The target is RL22 from Hepatospora eriocheir, possibly a single domain of it: MSNSEVLNQNDERTFTVNFKNQVEDGLITSQSLIDFLKDKVKIRNRKEVAMNEIAYVDNETGINIVTKRENLHKQNLKKYLQRFLKTKGYGQFCRVSGDGSDLIEFQYRNVQQEETNEQ

The starting binder is a nanobody, numbered sequentially along its chain: QVQLQESGGGLVQAGGSLKLSCTASGLISSINVMGWFRQIARKKREFVASINTSNGEINYLDSVKGRFIISRDDAKNTLYLQMNSLKPEDTAVYYCAALTFEYAGRRIIRRNYWGQGTQVTVSS

Predicted complex (target, then binder):
């Protein structure tokens, strides 16, 4: 319990949430997401358990979320992340993306039928 | 096509206060976020504070929280940064920034606009 390497890699999961562009644009900070997750995420319907069993680490371009596999599934995490974007007023412009790995990304919604360049 | 003009920089003693202003003009209705960034000599530009223009939600860099206050005057299209308890490490060029999401038909175009910067120097 005191060492993640001792806890067996199969028992522990690390999600990486990347939002470099949104930090650079001033929309969010890593700390604002960490604060939201600490406030909202529950394990077995108990926030106190989540606060003790989930570690949130700032990694410059996003955050890492470290916990046991049973504590947090990717689909549930994506729901919390989408709620965060919606709460910040960015749901219209940003979406949560991830392709079956432990990597999750905030992406600007950019549905283009022709090439459009940022100024 | 948003124009941003900063003012209010200058020289101030440590512990002092300074208020920066940034006036936005042009297509200002498309602005979704306004904020302040700073460039400390020989370092990367860093985020200082921002405000969401639709719901008023504010973010601060941890090291300035409690000392700096971001605000807006919607009638004047002006963003402010009240900087209190200034420290020598706050010395930097401060930039006003705006992020727009603009609709072009069915597409959303994201653009970043920057002012020219204003120097803040805090002497010990």
């Amino acid at each position: 319990m005191s060492n993640s390497e001792v806890l067996n890699q199969n028992d522990e999961r690390t999600f990486t949430v990347n939002f470099k562009n949104q930090v650079e644009d001033g929309l969010i900070t890593s700390q604002s997401l960490i604060d939201f997750l600490k406030d909202k995420v529950k394990i077995r319907n108990r926030k106190e358990v989540a606060m003790n069993e989930i570690a949130y680490v700032d990694n410059e371009t996003g955050i890492n979320i470290v916990t046991k596999r049973e504590n947090l599934h990717k689909q549930n995490l994506k729901k919390y992340l989408q709620r965060f974007l919606k709460t910040k007023g960015y749901g219209q412009f940003c979406r949560v993306s991830g392709d079956g790995s432990d990597l999750i990304e905030f992406q600007y919604r950019n549905v283009q039928q022709e090439e459009t360049n940022e100024q | 096509q948003v124009q941003l003009q900063e003012s209010g920089g200058g020289l101030v003693q440590a512990g002092g206060s300074l208020k920066l202003s940034c006036t936005a003009s042009g297509l200002i209705s498309s602005i979704n976020v306004m904020g302040w960034f700073r460039q400390i000599a020989r370092k990367k530009r860093e985020f200082v504070a921002s405000i969401n223009t639709s719901n008023g939600e504010i973010n601060y860099l941890d090291s300035v929280k409690g000392r700096f206050i971001i605000s807006r005057d919607d009638a004047k299209n002006t963003l402010y940064l009240q900087m209190n308890s200034l420290k020598p490490e706050d010395t930097a060029v401060y930039y006003c920034a705006a992020l727009t999401f603009e609709y072009a038909g069915r597409r959303i175009i994201r653009r970043n606009y920057w002012g020219q910067g204003t120097q803040v120097t805090v002497s010990s």

All structures and effects described here are model predictions, plausible but untested by experiment.

The first candidate carries I108T in the binder's CDR3 loop, where isoleucine rests against target F93. I108T is expected to weaken the complex with the target. The model cannot place this candidate reliably, so its contacts are unknown, but a smaller, more polar side chain probably suits the aromatic ring less well. The starting design remains the parent, the best design so far and the basis for the next replacement.

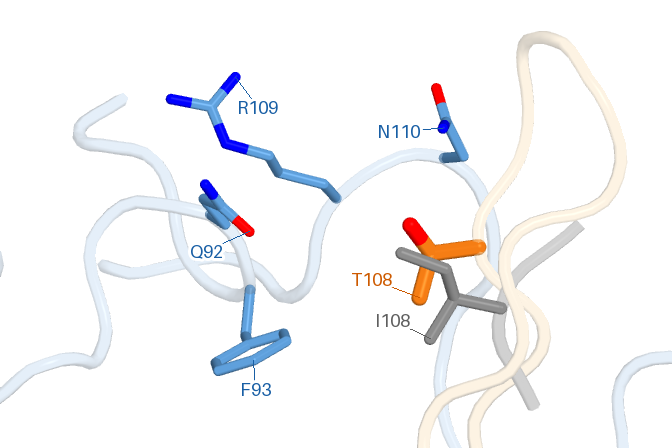
I108T near target Q92, F93, R109 and N110, with the old side chain in gray, the new one in orange and target residues in blue. These views use one predicted model apiece and draw its polar contacts as dashes; the text goes by what most predictions agree on, which may be fewer bonds.

R107G removes the neighboring CDR3 side chain, which only grazes target Q112. With R107G present, the binder's hold on the target is predicted to stay about the same. Glycine brushes target N110, while binder Y103 loses its hydrogen bond to target Q92 and binder I108 leaves target F93. The arginine appears to contribute little, and the parent is kept.

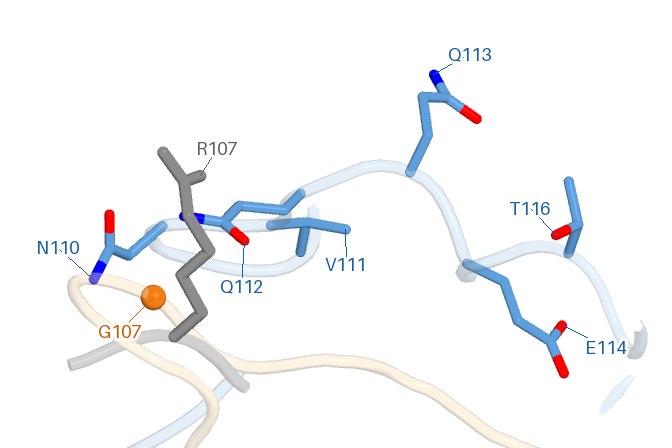
R107G beside the target stretch from N110 to E114.

L99N replaces a CDR3 leucine that lies against target D25 and L27. It is likely a setback for predicted binding. No dependable pose emerges. Asparagine is close to leucine in size but polar, which suggests that this spot beside target L27 needs a nonpolar surface. The replacement is dropped.

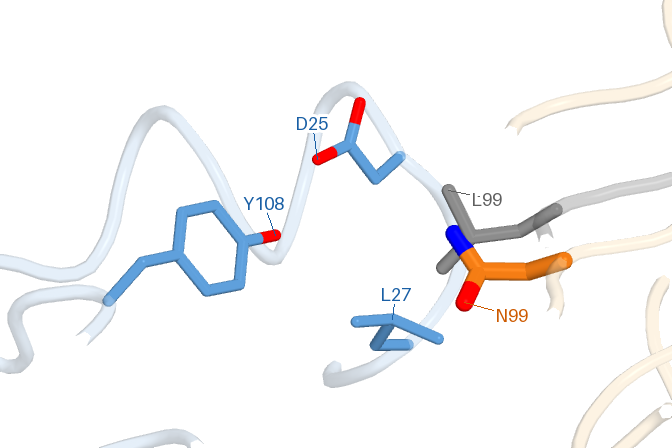
L99N with target D25, L27 and Y108.

In the parent, R110 of CDR3 forms a salt bridge with target D25 and leans on target Y108. The replacement R110I is expected to weaken the complex. The binding arrangement becomes uncertain, but isoleucine cannot pair with an aspartate, so the missing charge is a plausible cause. Arginine stays.

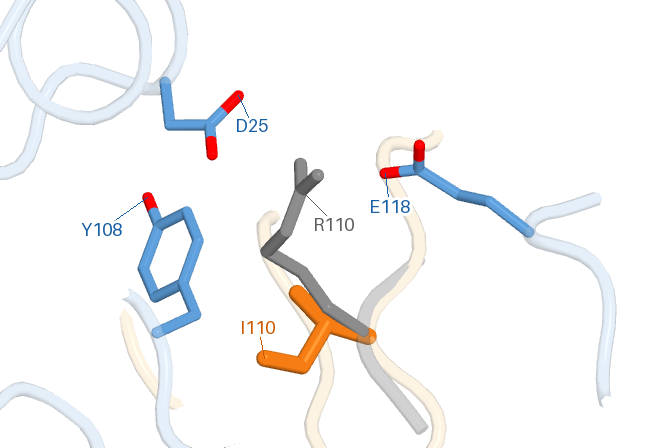
R110I laid onto the parent's pose, with target D25, Y108 and E118.

N112K alters a CDR3 asparagine at the edge of contact with target D25. Provided N112K is present, the binder's hold is predicted to tighten. Lysine forms a salt bridge with target D25, lies along E115 and makes a backbone hydrogen bond to T116. Its length and positive charge seem well matched to this acidic patch. This candidate becomes the parent.

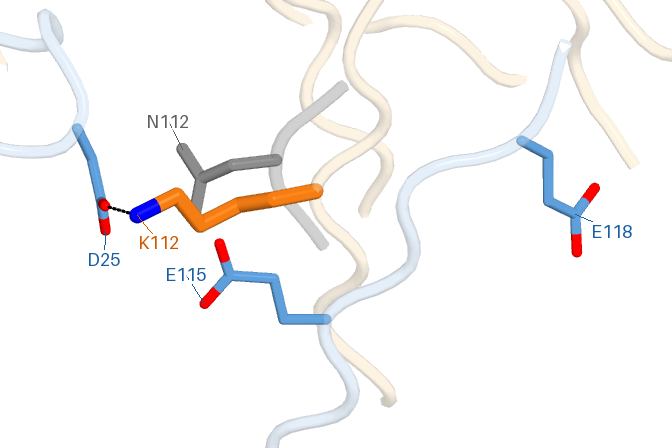
N112K with target D25, E115 and E118.

R111K exchanges one basic residue for another at a CDR3 position that contacts target E114 and forms a salt bridge with it. In the model, R111K is likely a wash. Lysine still touches target E114, although the salt bridge goes, as does the backbone hydrogen bond from binder K112 to target T116. A positive charge near the glutamate may be enough even without close pairing. The parent keeps R111.

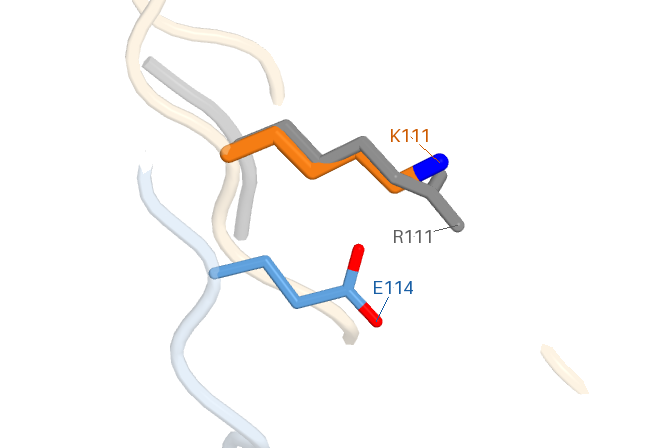
R111K beside target E114.

The next candidate combines L99V and F101L in CDR3. Binder L99 touches target D25, and binder F101 sits against target F93 and Y108. The pair is expected to weaken the complex. Both new residues keep those partners, but three other binder residues lose an interaction: R107 with target Q112, I108 with target V111, and K112 with target E115. Shrinking two side chains together may shift the loop, though this candidate cannot assign the loss to either. The parent is retained.

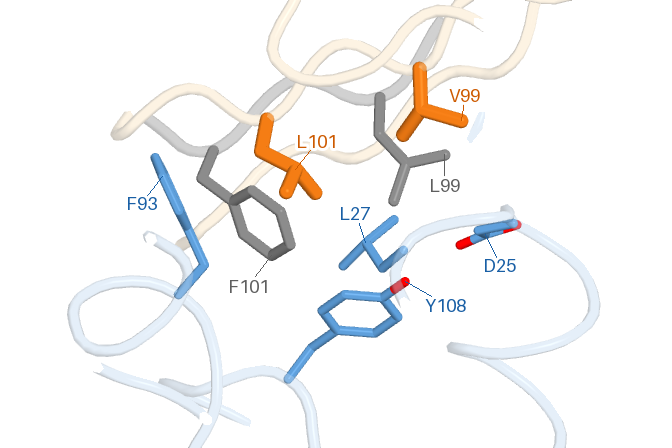
L99V and F101L among target D25, L27, F93 and Y108.

I108P comes together with the reversion K112N. In the parent, I108 contacts target F93 and V111 and pairs its backbone with target N110 and Q112, while K112 engages target D25, E115 and T116. With both replacements present, the binder's hold is predicted to loosen sharply. The model settles on no reliable pose. Proline lacks the amide hydrogen used in backbone pairing, and asparagine gives up the charge facing target D25, so either or both could be responsible. Neither is kept.

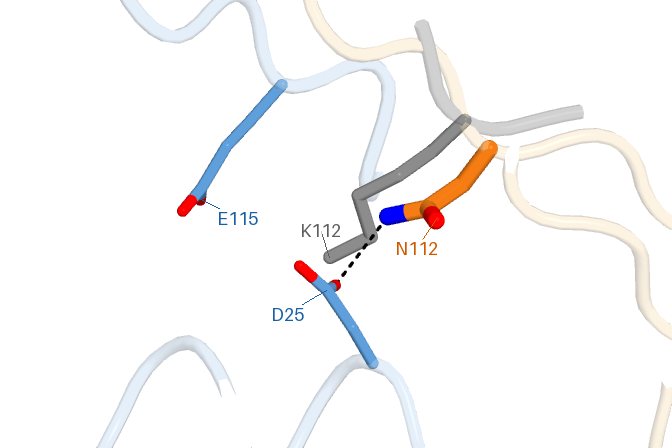
K112N with target D25 and E115.

R107L and I108L place two leucines side by side in CDR3. The old arginine hydrogen-bonds to target Q112, and the isoleucine covers target F93 and V111. The pair is likely an improvement in predicted binding. Binder L107 lies against target V111 and Q112, L108 preserves the isoleucine's packing and backbone bonds, and Y103 gains a hydrogen bond to the backbone of target Q92. A better nonpolar fit along the target strand may explain the gain, although the two contributions cannot be separated. Both join N112K in the new parent.

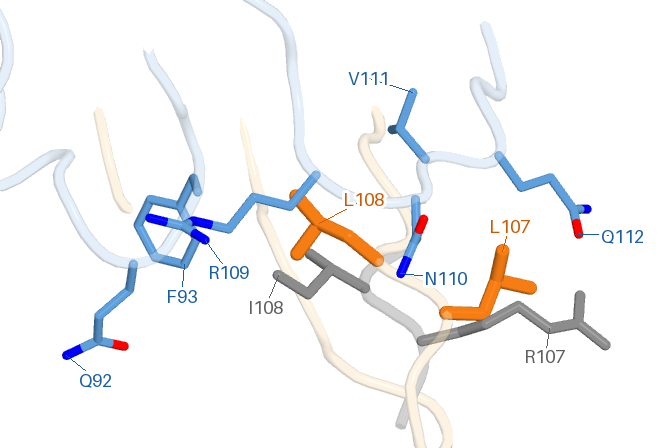
R107L and I108L with target F93, N110, V111 and Q112.

R106D reverses the charge of a CDR3 residue that makes only glancing contact with target N110. It is expected to leave the complex essentially unchanged. The aspartate makes a backbone hydrogen bond to target N110, and binder F101 picks up contact with target L27. Tolerance of the opposite charge suggests that this side chain matters little. R106D is not carried forward.

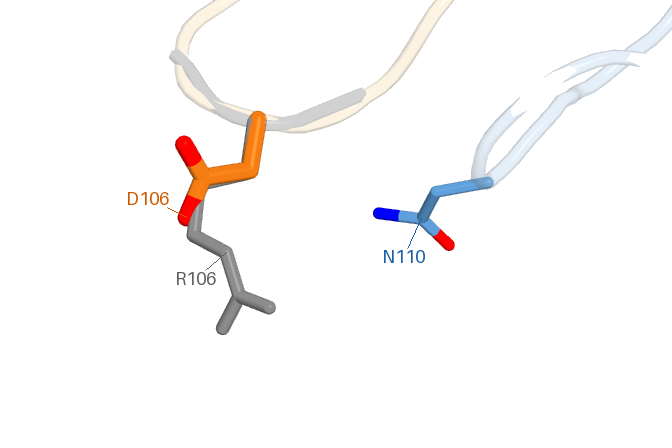
R106D beside target N110.

Another candidate pairs N55R in CDR2 with F101L. Binder N55 hydrogen-bonds to the backbone of target K88, and F101 rests on target F93 and Y108. When both replacements are present, the modelled hold loosens. Arginine bonds instead to the backbone of target T87 and touches G89, while leucine keeps both aromatic partners. Binder L108 gains contact with target Y108, and binder K112 loses its backbone pairing with target E114. A long cation may fit poorly beside target K88, but this pair alone does not establish that. The parent stands.

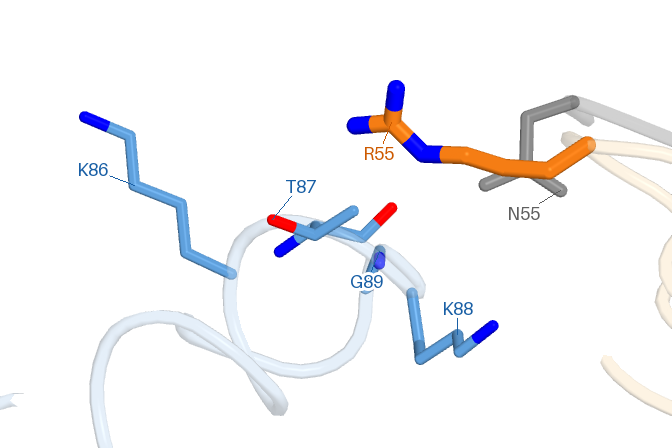
N55R with target K86, T87, K88 and G89.

F101L then appears alone on the same parent, removing the ring that meets target F93 and Y108. F101L is likely a wash for predicted binding. Leucine reaches both residues, and binder L108 again gains contact with target Y108, so an aliphatic side chain seems adequate here. This points to N55R, alone or in combination, as the source of the preceding loss. The parent keeps F101.

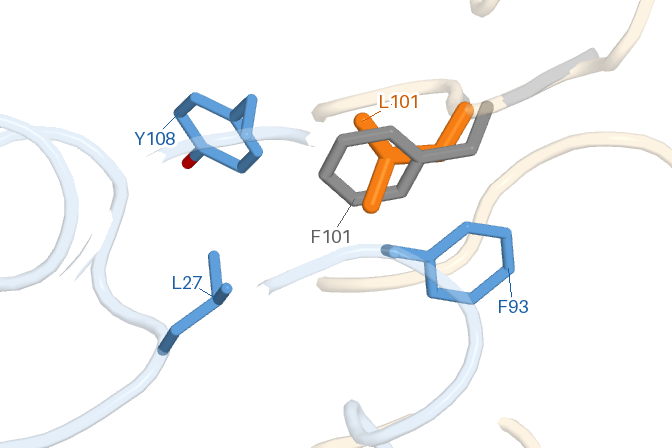
F101L with target L27, F93 and Y108.

L99V, also alone, shortens the CDR3 side chain that touches target D25. It is expected to strengthen the complex. Valine keeps that contact, binder F101 now reaches target L27, and binder R110 moves off target Y108. A smaller residue that is still nonpolar may let the phenylalanine settle closer. That could explain why L99V fares worse alongside F101L, although the earlier parent also differs at positions 107 and 108. L99V enters the parent.

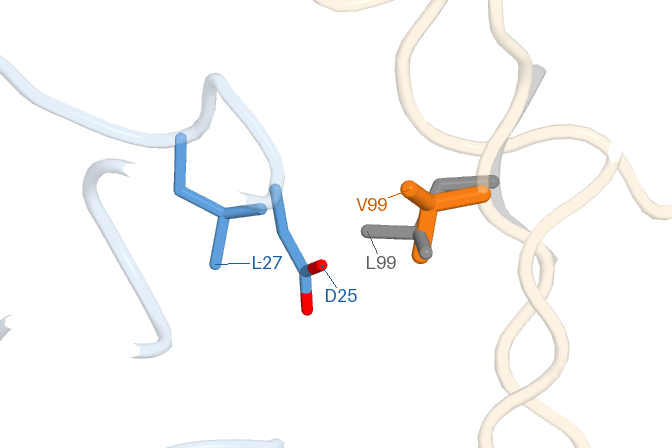
L99V with target D25 and L27.

Y103W enlarges a CDR3 aromatic residue that hydrogen-bonds to the backbone of target Q92 and touches F93. With Y103W in place, the binder's hold is predicted to remain steady. Tryptophan lies against target R109 instead, binder L107 gains contact with target V111, and binder K112 loses a backbone hydrogen bond to target T116. The gains and losses apparently balance, and tyrosine is retained.

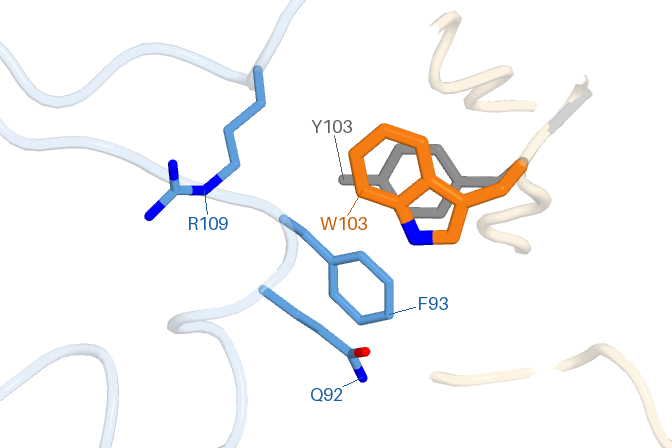
Y103W with target Q92, F93 and R109.

R106L puts a nonpolar residue where the parent's arginine now makes a backbone hydrogen bond to target N110. According to the model, it is likely neutral. Leucine keeps the same bond, which needs no particular side chain. Together with R106D, this suggests a permissive position. The parent is unchanged.

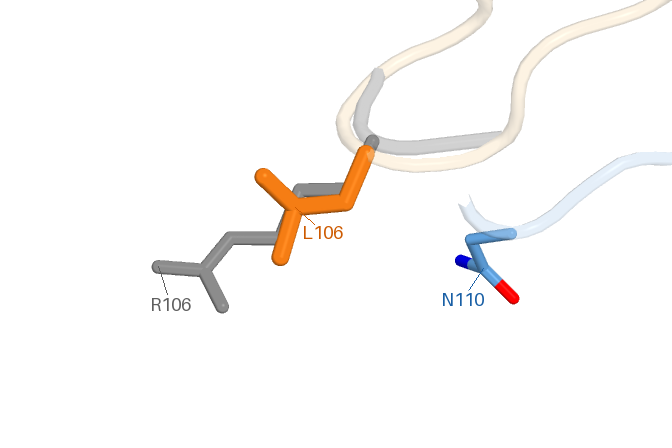
R106L beside target N110.

R111I replaces the arginine that lies along target E114 and pairs with its charge. It is expected to weaken the complex greatly. Isoleucine still touches target E114 but cannot form the salt bridge. Binder N52 and Y103 also lose their packing against target Y90 and F93, respectively, and binder K112 loses a backbone bond to target T116. Since lysine is tolerated here without a salt bridge, the requirement is probably a flexible, positively charged side chain. The parent keeps its arginine.

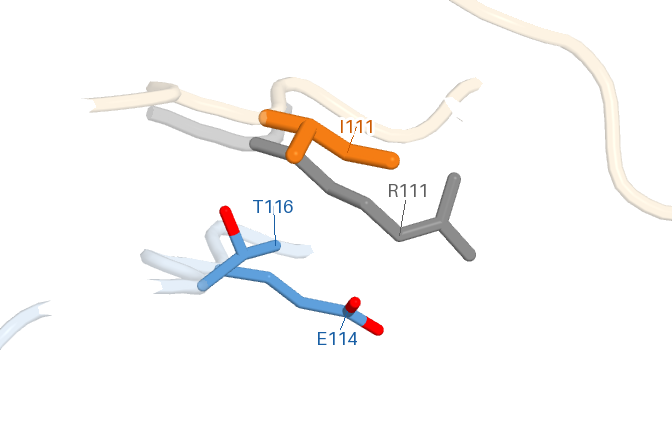
R111I with target E114 and T116.

L108Y introduces a ring where the binder's leucine contacts target F93 and V111 and pairs its backbone with target N110 and Q112. With L108Y present, the predicted hold loosens. Tyrosine keeps these interactions and adds packing and a hydrogen bond with target Q92, while binder I109 and R111 gain contacts farther along the target chain. However, binder Y103 loses target Q92 and F93, and binder N52 no longer packs against target Y90. The bulkier ring may displace Y103 at a cost that the new contacts do not repay. Leucine stays.

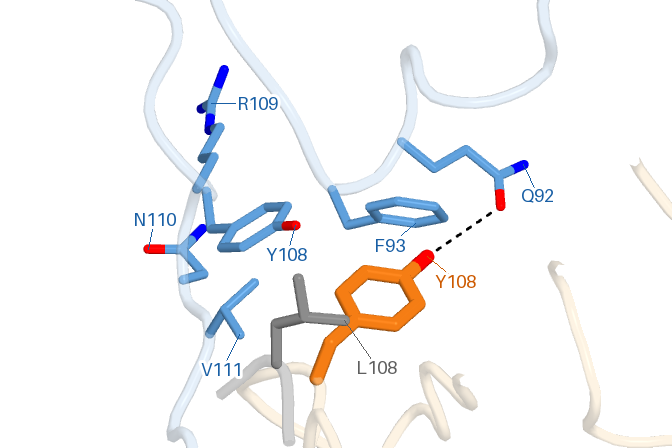
Binder L108Y with target Q92, F93, Y108, N110 and V111.

L108V and R110L change two residues that pair with the target's backbone. Binder L108 also covers target F93 and V111, while R110 forms salt bridges with target D25 and E115, touches Q113 and hydrogen-bonds to the backbone of E114. The combination is likely a major setback for predicted binding. Backbone pairing survives, but valine no longer reaches target V111, and leucine trades the salt bridges for contact with target Y108. Elsewhere, binder N55, V99 and F101 gain contacts, while N32, F37 and F47 lose some. Loss of charge would agree with the R110I result, though L108V may share responsibility. Neither replacement is adopted.

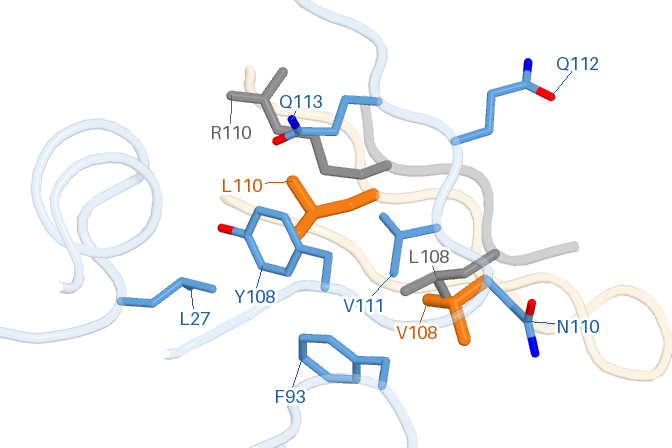
L108V and R110L with target F93, Y108, V111, Q112 and Q113.

The best design overall carries L99V, R107L, I108L and N112K. It is predicted to bind far better than the starting nanobody, with moderate confidence in the modelled interface.

Its sequence is: QVQLQESGGGLVQAGGSLKLSCTASGLISSINVMGWFRQIARKKREFVASINTSNGEINYLDSVKGRFIISRDDAKNTLYLQMNSLKPEDTAVYYCAAVTFEYAGRLLIRRKYWGQGTQVTVSS

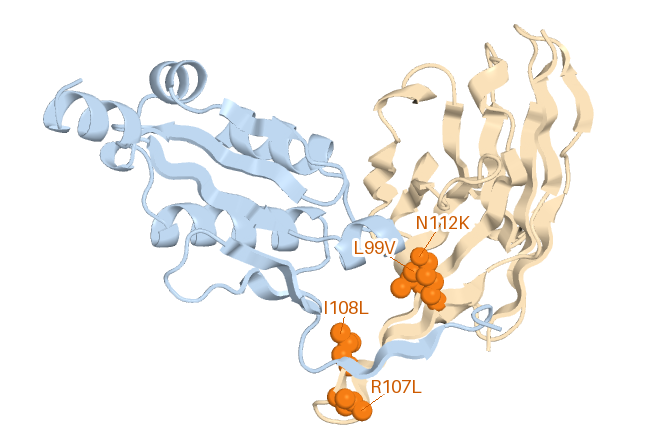
The final complex, with the target in pale blue, the binder in pale orange and the side chains that differ from the start as orange spheres.

The predictions favor a binder whose CDR3 pairs its backbone with the target from N110 to T116, through binder positions 108, 110 and 112, and presents positive charge to the nearby acids. Binder R110 serves target D25 and E115, K112 serves target D25, and either arginine or lysine at 111 faces target E114. Next to this charged patch, the favored binder side chains are nonpolar and matched in size: valine at 99, phenylalanine at 101 against target L27, F93 and Y108, and the leucine pair at 107 and 108. Position 106 tolerates varied chemistry, and 103 accepts tyrosine or tryptophan. CDR2 adds hydrogen bonds to the backbone of target G26, L27 and K88, and a salt bridge from binder E57 to target K88, although most of these positions remain untested.

The predictions disfavor uncharged aliphatic residues at binder positions 110 and 111, a polar residue at 99, and a small polar or bulky aromatic residue at 108. Proline at 108 and arginine at 55 are also suspect, on evidence from paired replacements only, as is shrinking 99 and 101 together.